# A nanobody on a helical target, swap by swap

Our target is the DUF4890 domain-containing protein from Sphingobacteriaceae.

Target sequence: MKKYILSIALLLAVATGTFAQQVASAEERAKWLTENSTKGITLTPEQKSKIYAIGLERANAVDALRVEAGEGKKPDAVKMKAIIQKFDAGVSSILSDEQKATLKAKAEEAKAKKAAAGK

Starting nanobody, numbered, like the target, sequentially along the chain: QVQLVESGGGLVQAGASLRLSCAASGSTFDFLYQEFGWYRQAPGKQRELVAAIESPFDFTNYADSVKGRFTISRDRAKNMVYLQMNSLKPEDTAVYYCNFSSISLNKEEDSWGQGTQVTVSS

Predicted structure:
């Protein structure tokens, strides 16, 4: 019963033209963060699971902060910074020193390519 | 350091449309938390947020006064940010500024363009 009522409510929300912001779900964002924050290195299944978990925590925290700010308003910058930095620190604590060195080298290579292309 | 150059401002009649452009150059990284924003400042008023778009997931935020009329968008391949302004009103008259900000563990950046004038006649 509750499943069908929830589905009908979701359909009505879409039908009333709430297309102003179409953003991936918290789960989809966590998956994207897991794949893209560590792009270019191989993760163990345990590392992948842990990074996904903190990515989901980040995504949920961002969603909550946006609700707190209200529709169309910019979230509190200090709170957003804390959320982002907590995720970054969590990834750093999960990865090996070799994995972190690889990611740093790839980020520096990408930065150099963008700088050269912008010249 | 990111450099920003705005263009597309001008004098238009009420009800018209304009598209502002902001060309970004320098080190930007789409997978990091970053924000491009458009701000405006009318004579005798404080600078106010008009619209913002946040990387990597493209969350957008708008001032109440422009919601439904203005759209912020980004072309990542060209490193451009746009503000489509429809149904312009005399109240929209201001200097419009492009802003870039980013957050990491050790570095924060907050860069501004020089601004472009938008004037809407009644």
């Amino acid at each position: 019963m509750k499943k069908y009522i929830l589905s009908i409510a979701l359909l009505l929300a879409v039908a009333t033209g709430t297309f102003a912001q179409q953003v991936a779900s918290a789960e989809e964002r966590a998956k994207w963060l897991t794949e893209n924050s560590t792009k270019g290195i191989t993760l163990t299944p345990e590392q992948k699971s842990k990074i996904y978990a903190i990515g989901l925590e980040r995504a949920n925290a961002v969603d909550a902060l946006r609700v707190e700010a209200g529709e169309g308003k910019k979230p509190d910058a200090v709170k957003m910074k804390a959320i982002i930095q907590k995720f970054d620190a969590g990834v750093s604590s999960i990865l090996s020193d070799e994995q972190k060195a690889t990611l740093k080298a790839k980020a520096e290579e990408a930065k150099a390519k963008k700088a050269a292309a912008g010249k | 350091q990111v450099q920003l150059v705005e263009s597309g401002g001008g004098l238009v009649q009420a009800g018209a449309s304009l598209r502002l452009s902001c060309a970004a150059s320098g080190s930007t990284f789409d997978f990091l938390y970053q924000e491009f924003g458009w701000y405006r400042q009318a004579p005798g008023k404080q600078r106010e947020l008009v619209a913002a778009i946040e990387s990597p997931f493209d969350f957008t935020n708008y001032a109440d006064s422009v919601k439904g009329r203005f759209t912020i968008s980004r072309d990542r391949a060209k490193n451009m940010v746009y503000l489509q302004m429809n149904s312009l009103k005399p109240e929209d008259t201001a200097v419009y500024y492009c802003n870039f900000s980013s957050i990491s563990l050790n570095k924060e950046e907050d860069s501004w363009g020089q601004g472009t004038q938008v004037t809407v006649s009644s």

Every structure and every effect described here is computed: the effects come from a structure prediction model's score for the interface, and no experiment has confirmed them.

## Round 1: D30E, F59I, L105A

The starting design is our first running best, and three swaps go in together. Asp30, in the binder's CDR1, has no lasting contact with the target. Phe59, in CDR2, lies against the target's Val23, Arg29, Val62 and Arg66. Leu105, in CDR3, rests on the target's Asp88.

Once these three swaps are made, the interaction with the target is predicted to be undermined, so the starting design stays. Ile59 now reaches only Val23, Glu30 still touches nothing, and Ala105 stays on Asp88, adding a backbone hydrogen bond. The whole pose shifts too. The smaller side chain at 59 may cost contact here, but no single swap can be blamed.

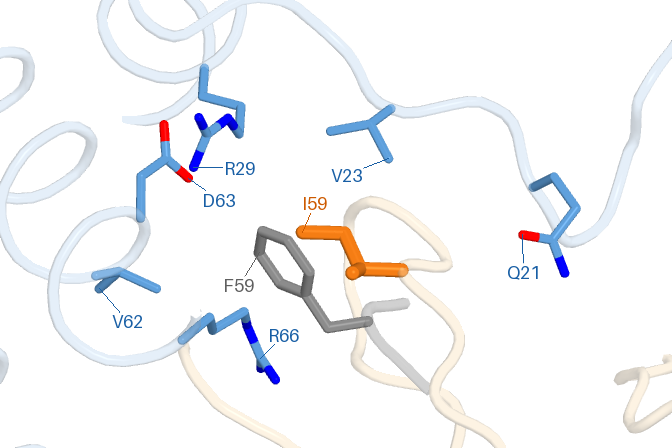
Close-up of F59I, with the old side chain in gray, the new one in orange and target residues, including Val23, Arg29, Val62 and Arg66, in blue. Each close-up shows one of several predicted models, with close polar atoms joined by dashes; the description keeps to bonds found in a majority of the models.

## Round 2: F57Q, F59D

Both swaps sit in CDR2. Phe57 lies against the target's Arg29, Trp32 and Leu33, next door to the patch Phe59 covers. Glutamine is polar, and aspartate is charged.

The F57Q, F59D variant is predicted to show far weaker binding than the running best, which therefore stays. The model can't settle on a placement, so there are no new contacts to read. A fair inference is that two greasy rings are hard to replace with polar groups on this surface, though the pair doesn't tell us which loss matters more.

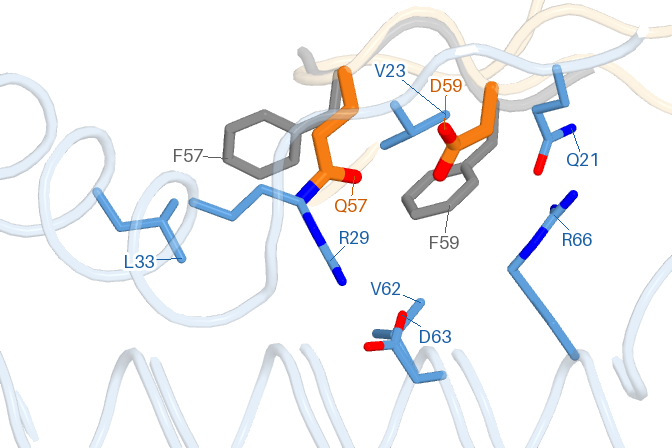
Close-up of F57Q and F59D, laid onto the earlier design's pose, with target residues including Val23, Arg29, Leu33 and Arg66.

## Round 3: F31L, L105D

Phe31, in CDR1, just grazes the target's Trp32. Leu105 is still the original residue, resting on Asp88. This round trims the first to leucine and gives the second a negative charge.

For the F31L, L105D variant, we'd expect binding to be weaker than the running best's, and neither swap is kept. Leu31 loses even the light touch on Trp32. Asp105 makes a backbone hydrogen bond to the target's Gln85, but its charge now sits close to Asp88. Two negative charges repel, which is a likely part of the cost.

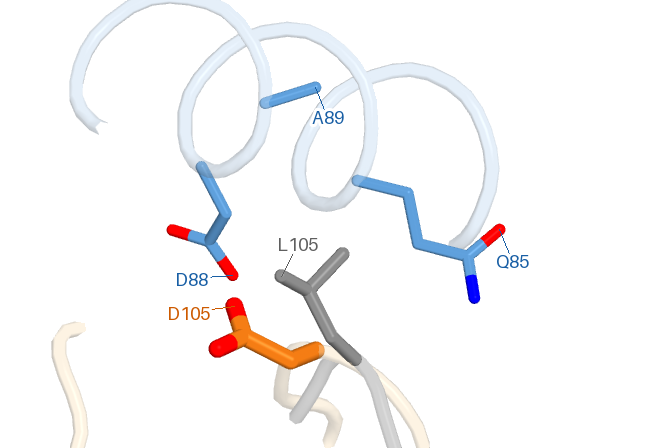
Close-up of L105D, with the target's Gln85, Asp88 and Ala89.

## Round 4: Y33V, E108W

Tyr33, in CDR1, lies against the target's Met80 and Ile84. Glu108, in CDR3, rests on Lys81 and forms a salt bridge with it. Valine is much smaller than tyrosine, and tryptophan swaps a charge for a large ring.

Assuming the binder acquires Y33V and E108W, the complex with the target is predicted to be far less stable. The running best stands. Again there's no trustworthy pose to inspect. Valine lacks tyrosine's ring and hydroxyl, which may hurt, but the two swaps can't be separated.

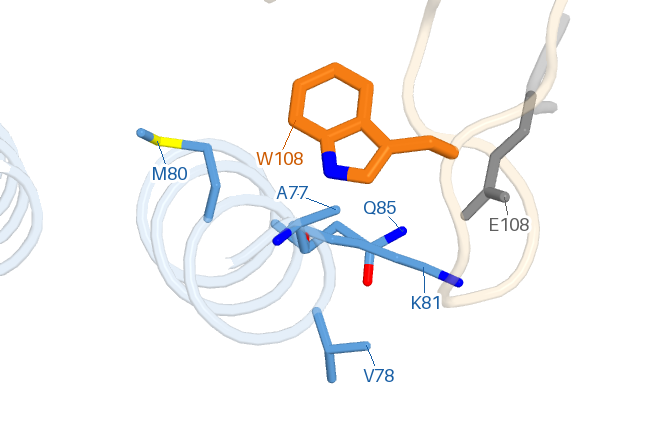
Close-up of E108W, laid onto the earlier design's pose, with target residues including Ala77, Met80, Lys81 and Gln85.

## Round 5: L105A, D110E

Position 105 gets alanine again, without the other swaps from round 1. Its partner is Asp110, late in CDR3, which has no lasting contact with the target. D110E keeps the negative charge and lengthens the side chain.

If the binder is given L105A and D110E, it will likely bind the target about as well as before. The running best is left unchanged. Ala105 gives up its side-chain contact with Asp88 but forms a backbone hydrogen bond to it. Glu110 still touches nothing, and Phe31 settles more firmly on Trp32. Leucine's extra bulk at 105 appears to be dispensable here.

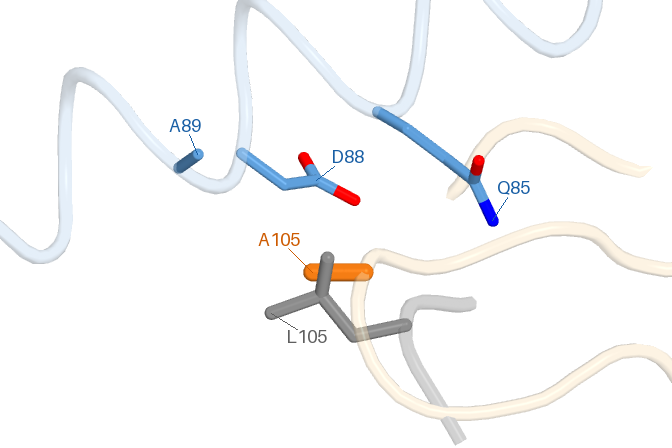
Close-up of L105A, with the target's Gln85, Asp88 and Ala89.

## Round 6: D30E, F57M

Asp30 again has no contact to lose, and glutamate keeps its charge. Phe57 still covers Arg29, Trp32 and Leu33. Methionine is greasy, like phenylalanine, but has no ring.

Once D30E and F57M are made, the interaction with the target is predicted to be badly undermined, and both are dropped. No reliable pose emerges. Since methionine keeps the greasy character, the aromatic ring itself may be what counts at 57, although D30E came along too.

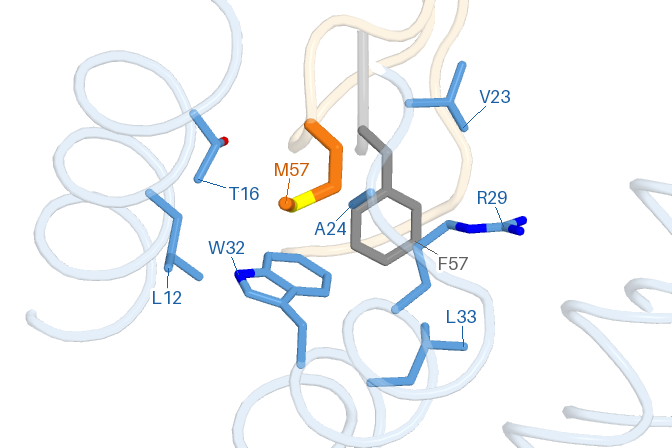
Close-up of F57M, with target residues including Val23, Arg29, Trp32 and Leu33.

## Round 7: F29W, T60L

Phe29, in CDR1, only brushes the target's Lys114. Thr60, in CDR2, is busier: its side chain hydrogen-bonds to Gln21, and its backbone bonds to Gln21 and Arg66. Leucine can't make that side-chain bond.

The F29W, T60L variant is predicted to show binding roughly on par with the running best, which stays as it was. Trp29 has no lasting contact, while Leu60 now lies against Gln21. One reading is that greasy contact makes up for the lost hydrogen bonds.

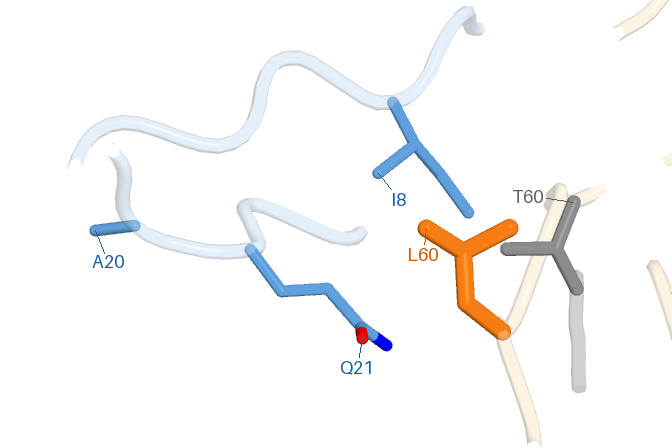
Close-up of T60L, with the target's Ile8, Ala20 and Gln21.

## Round 8: F31N, D110E

Phe31 still only skims Trp32, and now it becomes a small polar asparagine. D110E returns from round 5, again at a position with no lasting target contact.

For the F31N, D110E variant, we'd expect binding to be stronger than the running best's, so both swaps are carried forward. Asn31's side chain hydrogen-bonds to the backbone of the target's Asn36, while Glu110 still touches nothing. The new bond is the likelier source of the gain, but the swaps weren't tested apart.

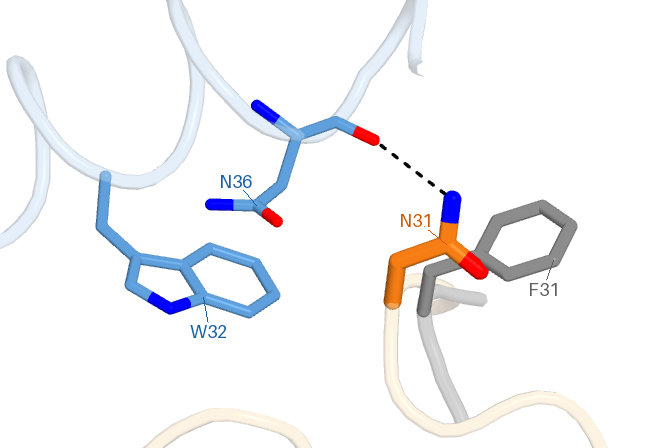
Close-up of F31N, with the target's Trp32 and Asn36.

## Round 9: L32A, L105A

Leu32, in CDR1, has no lasting target contact. Leu105 now rests on Asp88 and Ala89, with a backbone hydrogen bond to Asp88. Both leucines shrink to alanine.

Assuming the binder acquires L32A and L105A, the complex with the target is predicted to be more stable, and both swaps join the running best. The pose shifts. Ala105 moves its backbone bond to Gln85 and rests on Gln85 and Asp88. Ala32 grazes Arg58. Asn31 now bonds to Asn36 through its side chain and to Arg58 through its backbone. Some contacts go, including Tyr33 on Ile84. Smaller side chains may permit this new fit, but that's only an inference.

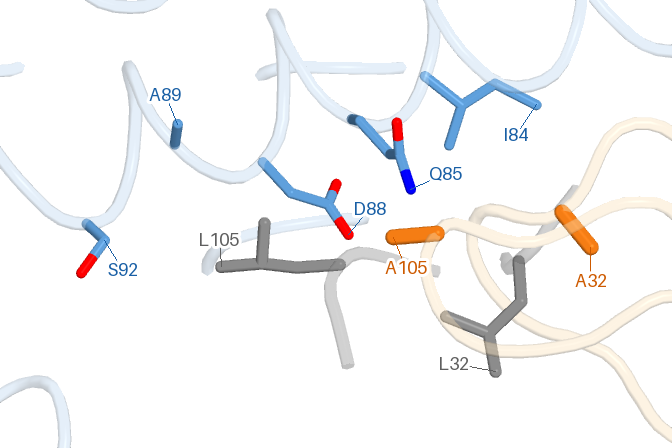
Close-up of L105A and L32A, with target residues including Ile84, Gln85, Asp88 and Ala89.

## Round 10: F57E, N106I

Phe57 lies on Arg29 and Trp32, and glutamate would bring a negative charge up to that arginine. Asn106, in CDR3, lightly touches Lys81, and isoleucine would make it greasy.

If the binder is given F57E and N106I, it will likely bind the target far worse, so neither is kept. The pose can't be trusted. Opposite charge near Arg29 doesn't rescue the variant, which again fits a need for a ring at 57, with N106I as a confounder.

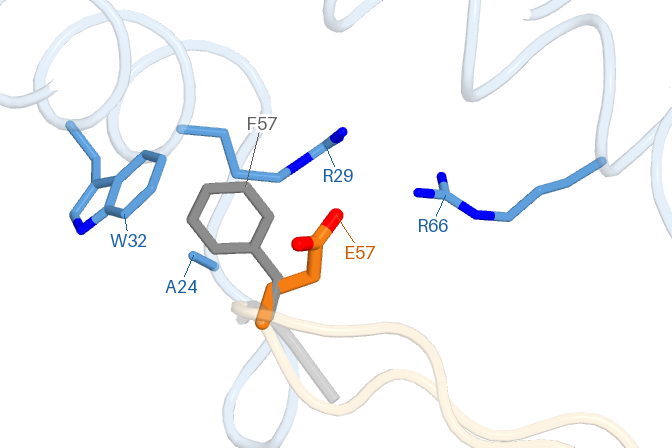
Close-up of F57E, laid onto the earlier design's pose, with the target's Ala24, Arg29, Trp32 and Arg66.

## Round 11: F59I, N106K, E108I

F59I returns, now in a changed binder. Phe59 lies against Val23, Arg29 and Arg66. Asn106 still just touches Lys81, and Glu108 rests on Lys81.

Once F59I, N106K and E108I are made, the interaction with the target is predicted to be strengthened, and all three are carried forward. Ile59 keeps all three of its predecessor's contacts. Lys106 gains a backbone hydrogen bond to Lys81, and Ile108 covers Ala77 as well as Lys81. A salt bridge from the binder's Glu54 to Arg66 is lost. Added greasy contact at 108 may help, but the credit belongs to the trio.

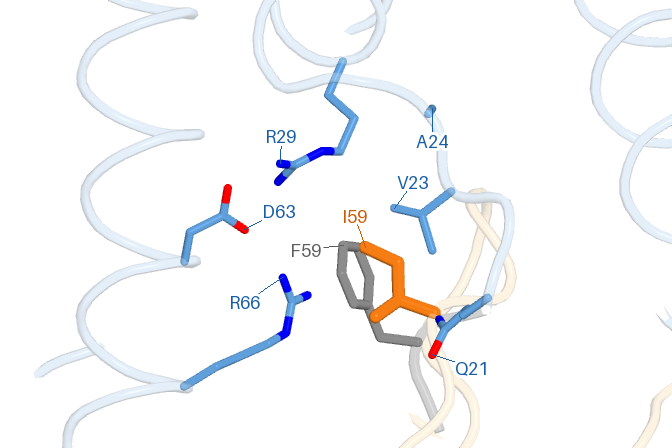
Close-up of F59I, with target residues including Val23, Ala24, Arg29 and Arg66.

## Round 12: T60I, S104A

Thr60 now holds Gln21 through its side-chain hydrogen bond. Ser104, in CDR3, skims Lys81 and Ile84. Both swaps remove a hydroxyl.

The T60I, S104A variant is predicted to show weaker binding than the running best, which stays. Ile60 has no lasting contact, unlike the leucine of round 7, which rested on Gln21. Ala104 touches what serine did, yet Lys106 loses its backbone bond to Lys81. Losing the polar link to Gln21 is a likely part of the cost.

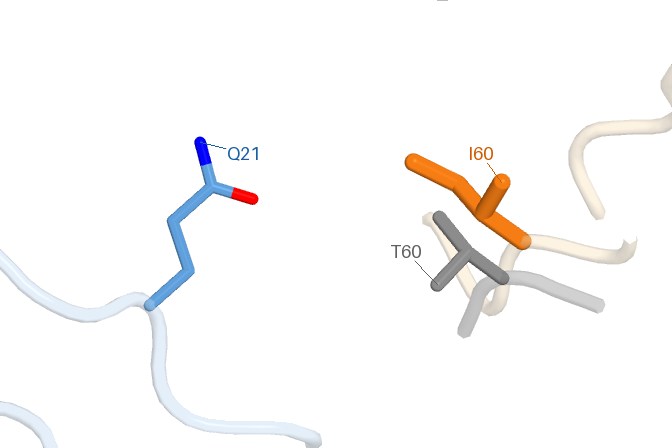
Close-up of T60I, with the target's Gln21.

## Round 13: A32N, S104I, I108V

Ala32 grazes Arg58, Ser104 skims Lys81 and Ile84, and Ile108 covers Ala77 and Lys81. The swaps make 32 polar, make 104 bulky and greasy, and trim 108 slightly.

For this triple variant, we'd expect binding to be far weaker than the running best's, and none of it is kept. The pose shifts. Val108 loses Ala77, Ile104 has no lasting contact, and Asn31 loses its bond to Asn36. Glu54 regains its salt bridge to Arg66, evidently without making up the difference. Bulk at 104 may disturb the fit, but the trio can't be untangled.

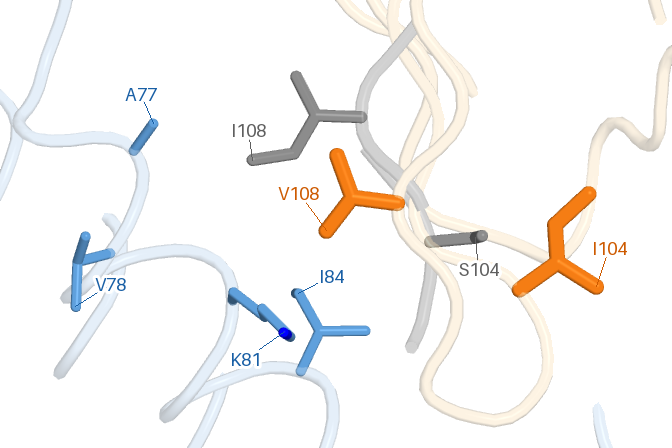
Close-up of I108V and S104I, with the target's Ala77, Val78, Lys81 and Ile84.

## Round 14: Y33I, S101G

Tyr33 now lies against Val62 and Met80 and hydrogen-bonds to Arg66. Ser101, in CDR3, lightly touches Lys74. Isoleucine keeps 33 greasy but can't make that bond, and glycine leaves 101 with no side chain.

Assuming the binder acquires Y33I and S101G, the complex with the target is predicted to be less stable, so the running best holds. Ile33 covers Met80 and Ile84 but loses Val62 and Arg66, while Gly101 has no lasting contact. The missing hydroxyl at 33 is a reasonable suspect.

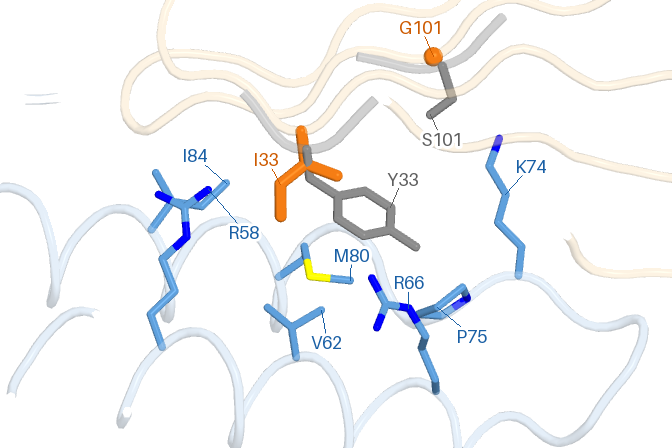
Close-up of Y33I and S101G, with target residues including Val62, Arg66, Lys74 and Met80.

## Round 15: F57K, E110Y

Phe57 still covers Arg29 and Trp32. Glu110, idle when it arrived, now forms a salt bridge with Lys74. Lysine brings a positive charge to 57, and tyrosine removes the negative one at 110.

If the binder is given F57K and E110Y, it will likely bind the target far worse, and both are dropped. No dependable pose results. Lysine lacks the ring and would put like charge near Arg29, while tyrosine can't replace the salt bridge. Either could contribute.

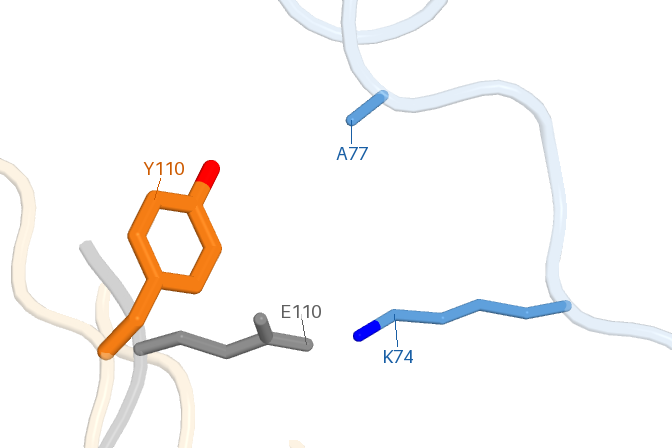
Close-up of E110Y, laid onto the earlier design's pose, with the target's Lys74 and Ala77.

## Round 16: I103F, I108V

Ile103, in CDR3, nestles among Ala77, Met80, Lys81 and Ile84. Ile108 sits on Ala77 and Lys81. One side chain grows and the other shrinks.

Once I103F and I108V are made, the interaction with the target is predicted to be severely undermined, and the running best stays. Phe103 keeps Ala77 and Met80 but loses Lys81 and Ile84. Val108 loses Ala77, as in round 13, and Lys106 loses its backbone bond. The larger ring may fit this patch poorly, though the valine is a suspect too.

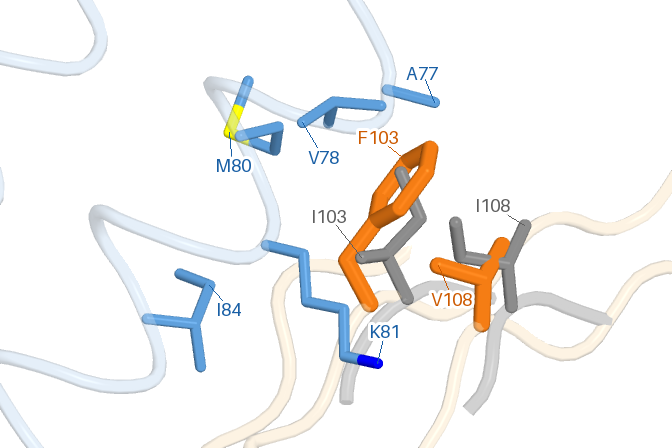
Close-up of I103F and I108V, with target residues including Ala77, Met80, Lys81 and Ile84.

## Round 17: I59Y, K107G

Ile59 covers Val23, Arg29 and Arg66. Lys107, in CDR3, grazes Lys81. Tyrosine brings a ring and a hydroxyl to 59, and glycine strips 107 bare.

The I59Y, K107G variant is predicted to show weaker binding than the running best, so neither swap is kept. Tyr59 loses Arg29. Glu35 and Glu54 gain salt bridges to Lys74 and Arg66, but Lys106 loses its backbone bond and Ile108 loses Lys81. The contacts point both ways and don't fully explain the result.

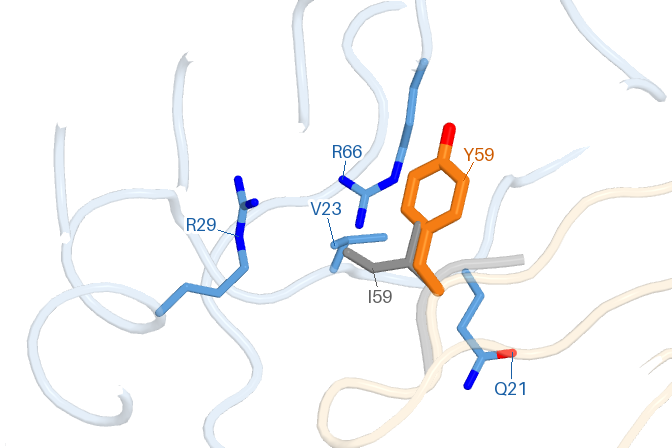
Close-up of I59Y, with the target's Gln21, Val23, Arg29 and Arg66.

## The design we end with

The overall best is the round 11 design, carrying F31N, L32A, F59I, L105A, N106K, E108I and D110E. It is predicted to bind far better than the starting nanobody.

Final nanobody sequence: QVQLVESGGGLVQAGASLRLSCAASGSTFDNAYQEFGWYRQAPGKQRELVAAIESPFDITNYADSVKGRFTISRDRAKNMVYLQMNSLKPEDTAVYYCNFSSISAKKIEESWGQGTQVTVSS

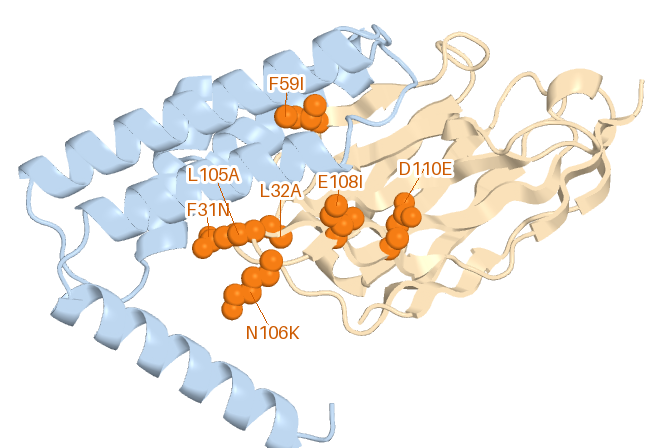
The whole final complex, with the target in pale blue, the binder in pale orange and the side chains that differ from the start as orange spheres.

## What this target wants from a binder

In CDR2, the predictions favor an aromatic side chain at 57, against Arg29 and Trp32. Glutamine, methionine, glutamate and lysine all came out far worse, though each had a companion swap. At 59, a greasy side chain suits Val23, Arg29 and Arg66. Isoleucine appears in both a losing and a winning combination, so its value seems to depend on its surroundings. At 60, threonine's bond to Gln21 looks useful. Leucine was tolerated early on, while isoleucine came with a loss.

In CDR1, the predictions favor a small polar asparagine at 31, where it can bond to Asn36, and tyrosine at 33, which combines greasy contact with a bond to Arg66. Valine and isoleucine at 33 both appeared in losing pairs.

In CDR3, isoleucine at 103 and 108 suits the patch around Ala77 and Lys81, with Met80 and Ile84 also under 103. Avoid trimming 108 to valine, with the caution that it was never tried alone. Keep 105 small and uncharged, since aspartate there sits near Asp88. Glutamate at 110 can pair with Lys74. Lysine at 106 came in with a winning trio, and its bond to Lys81 runs through the backbone, so its side chain's own worth is unsettled.

Overall, the predictions favor greasy contact at the center and a few well-placed polar bonds around it. Negative charge looks useful near Lys74 and unwelcome near Asp88, while beside Lys81 the greasy isoleucine at 108 arrived with a gain in place of a glutamate.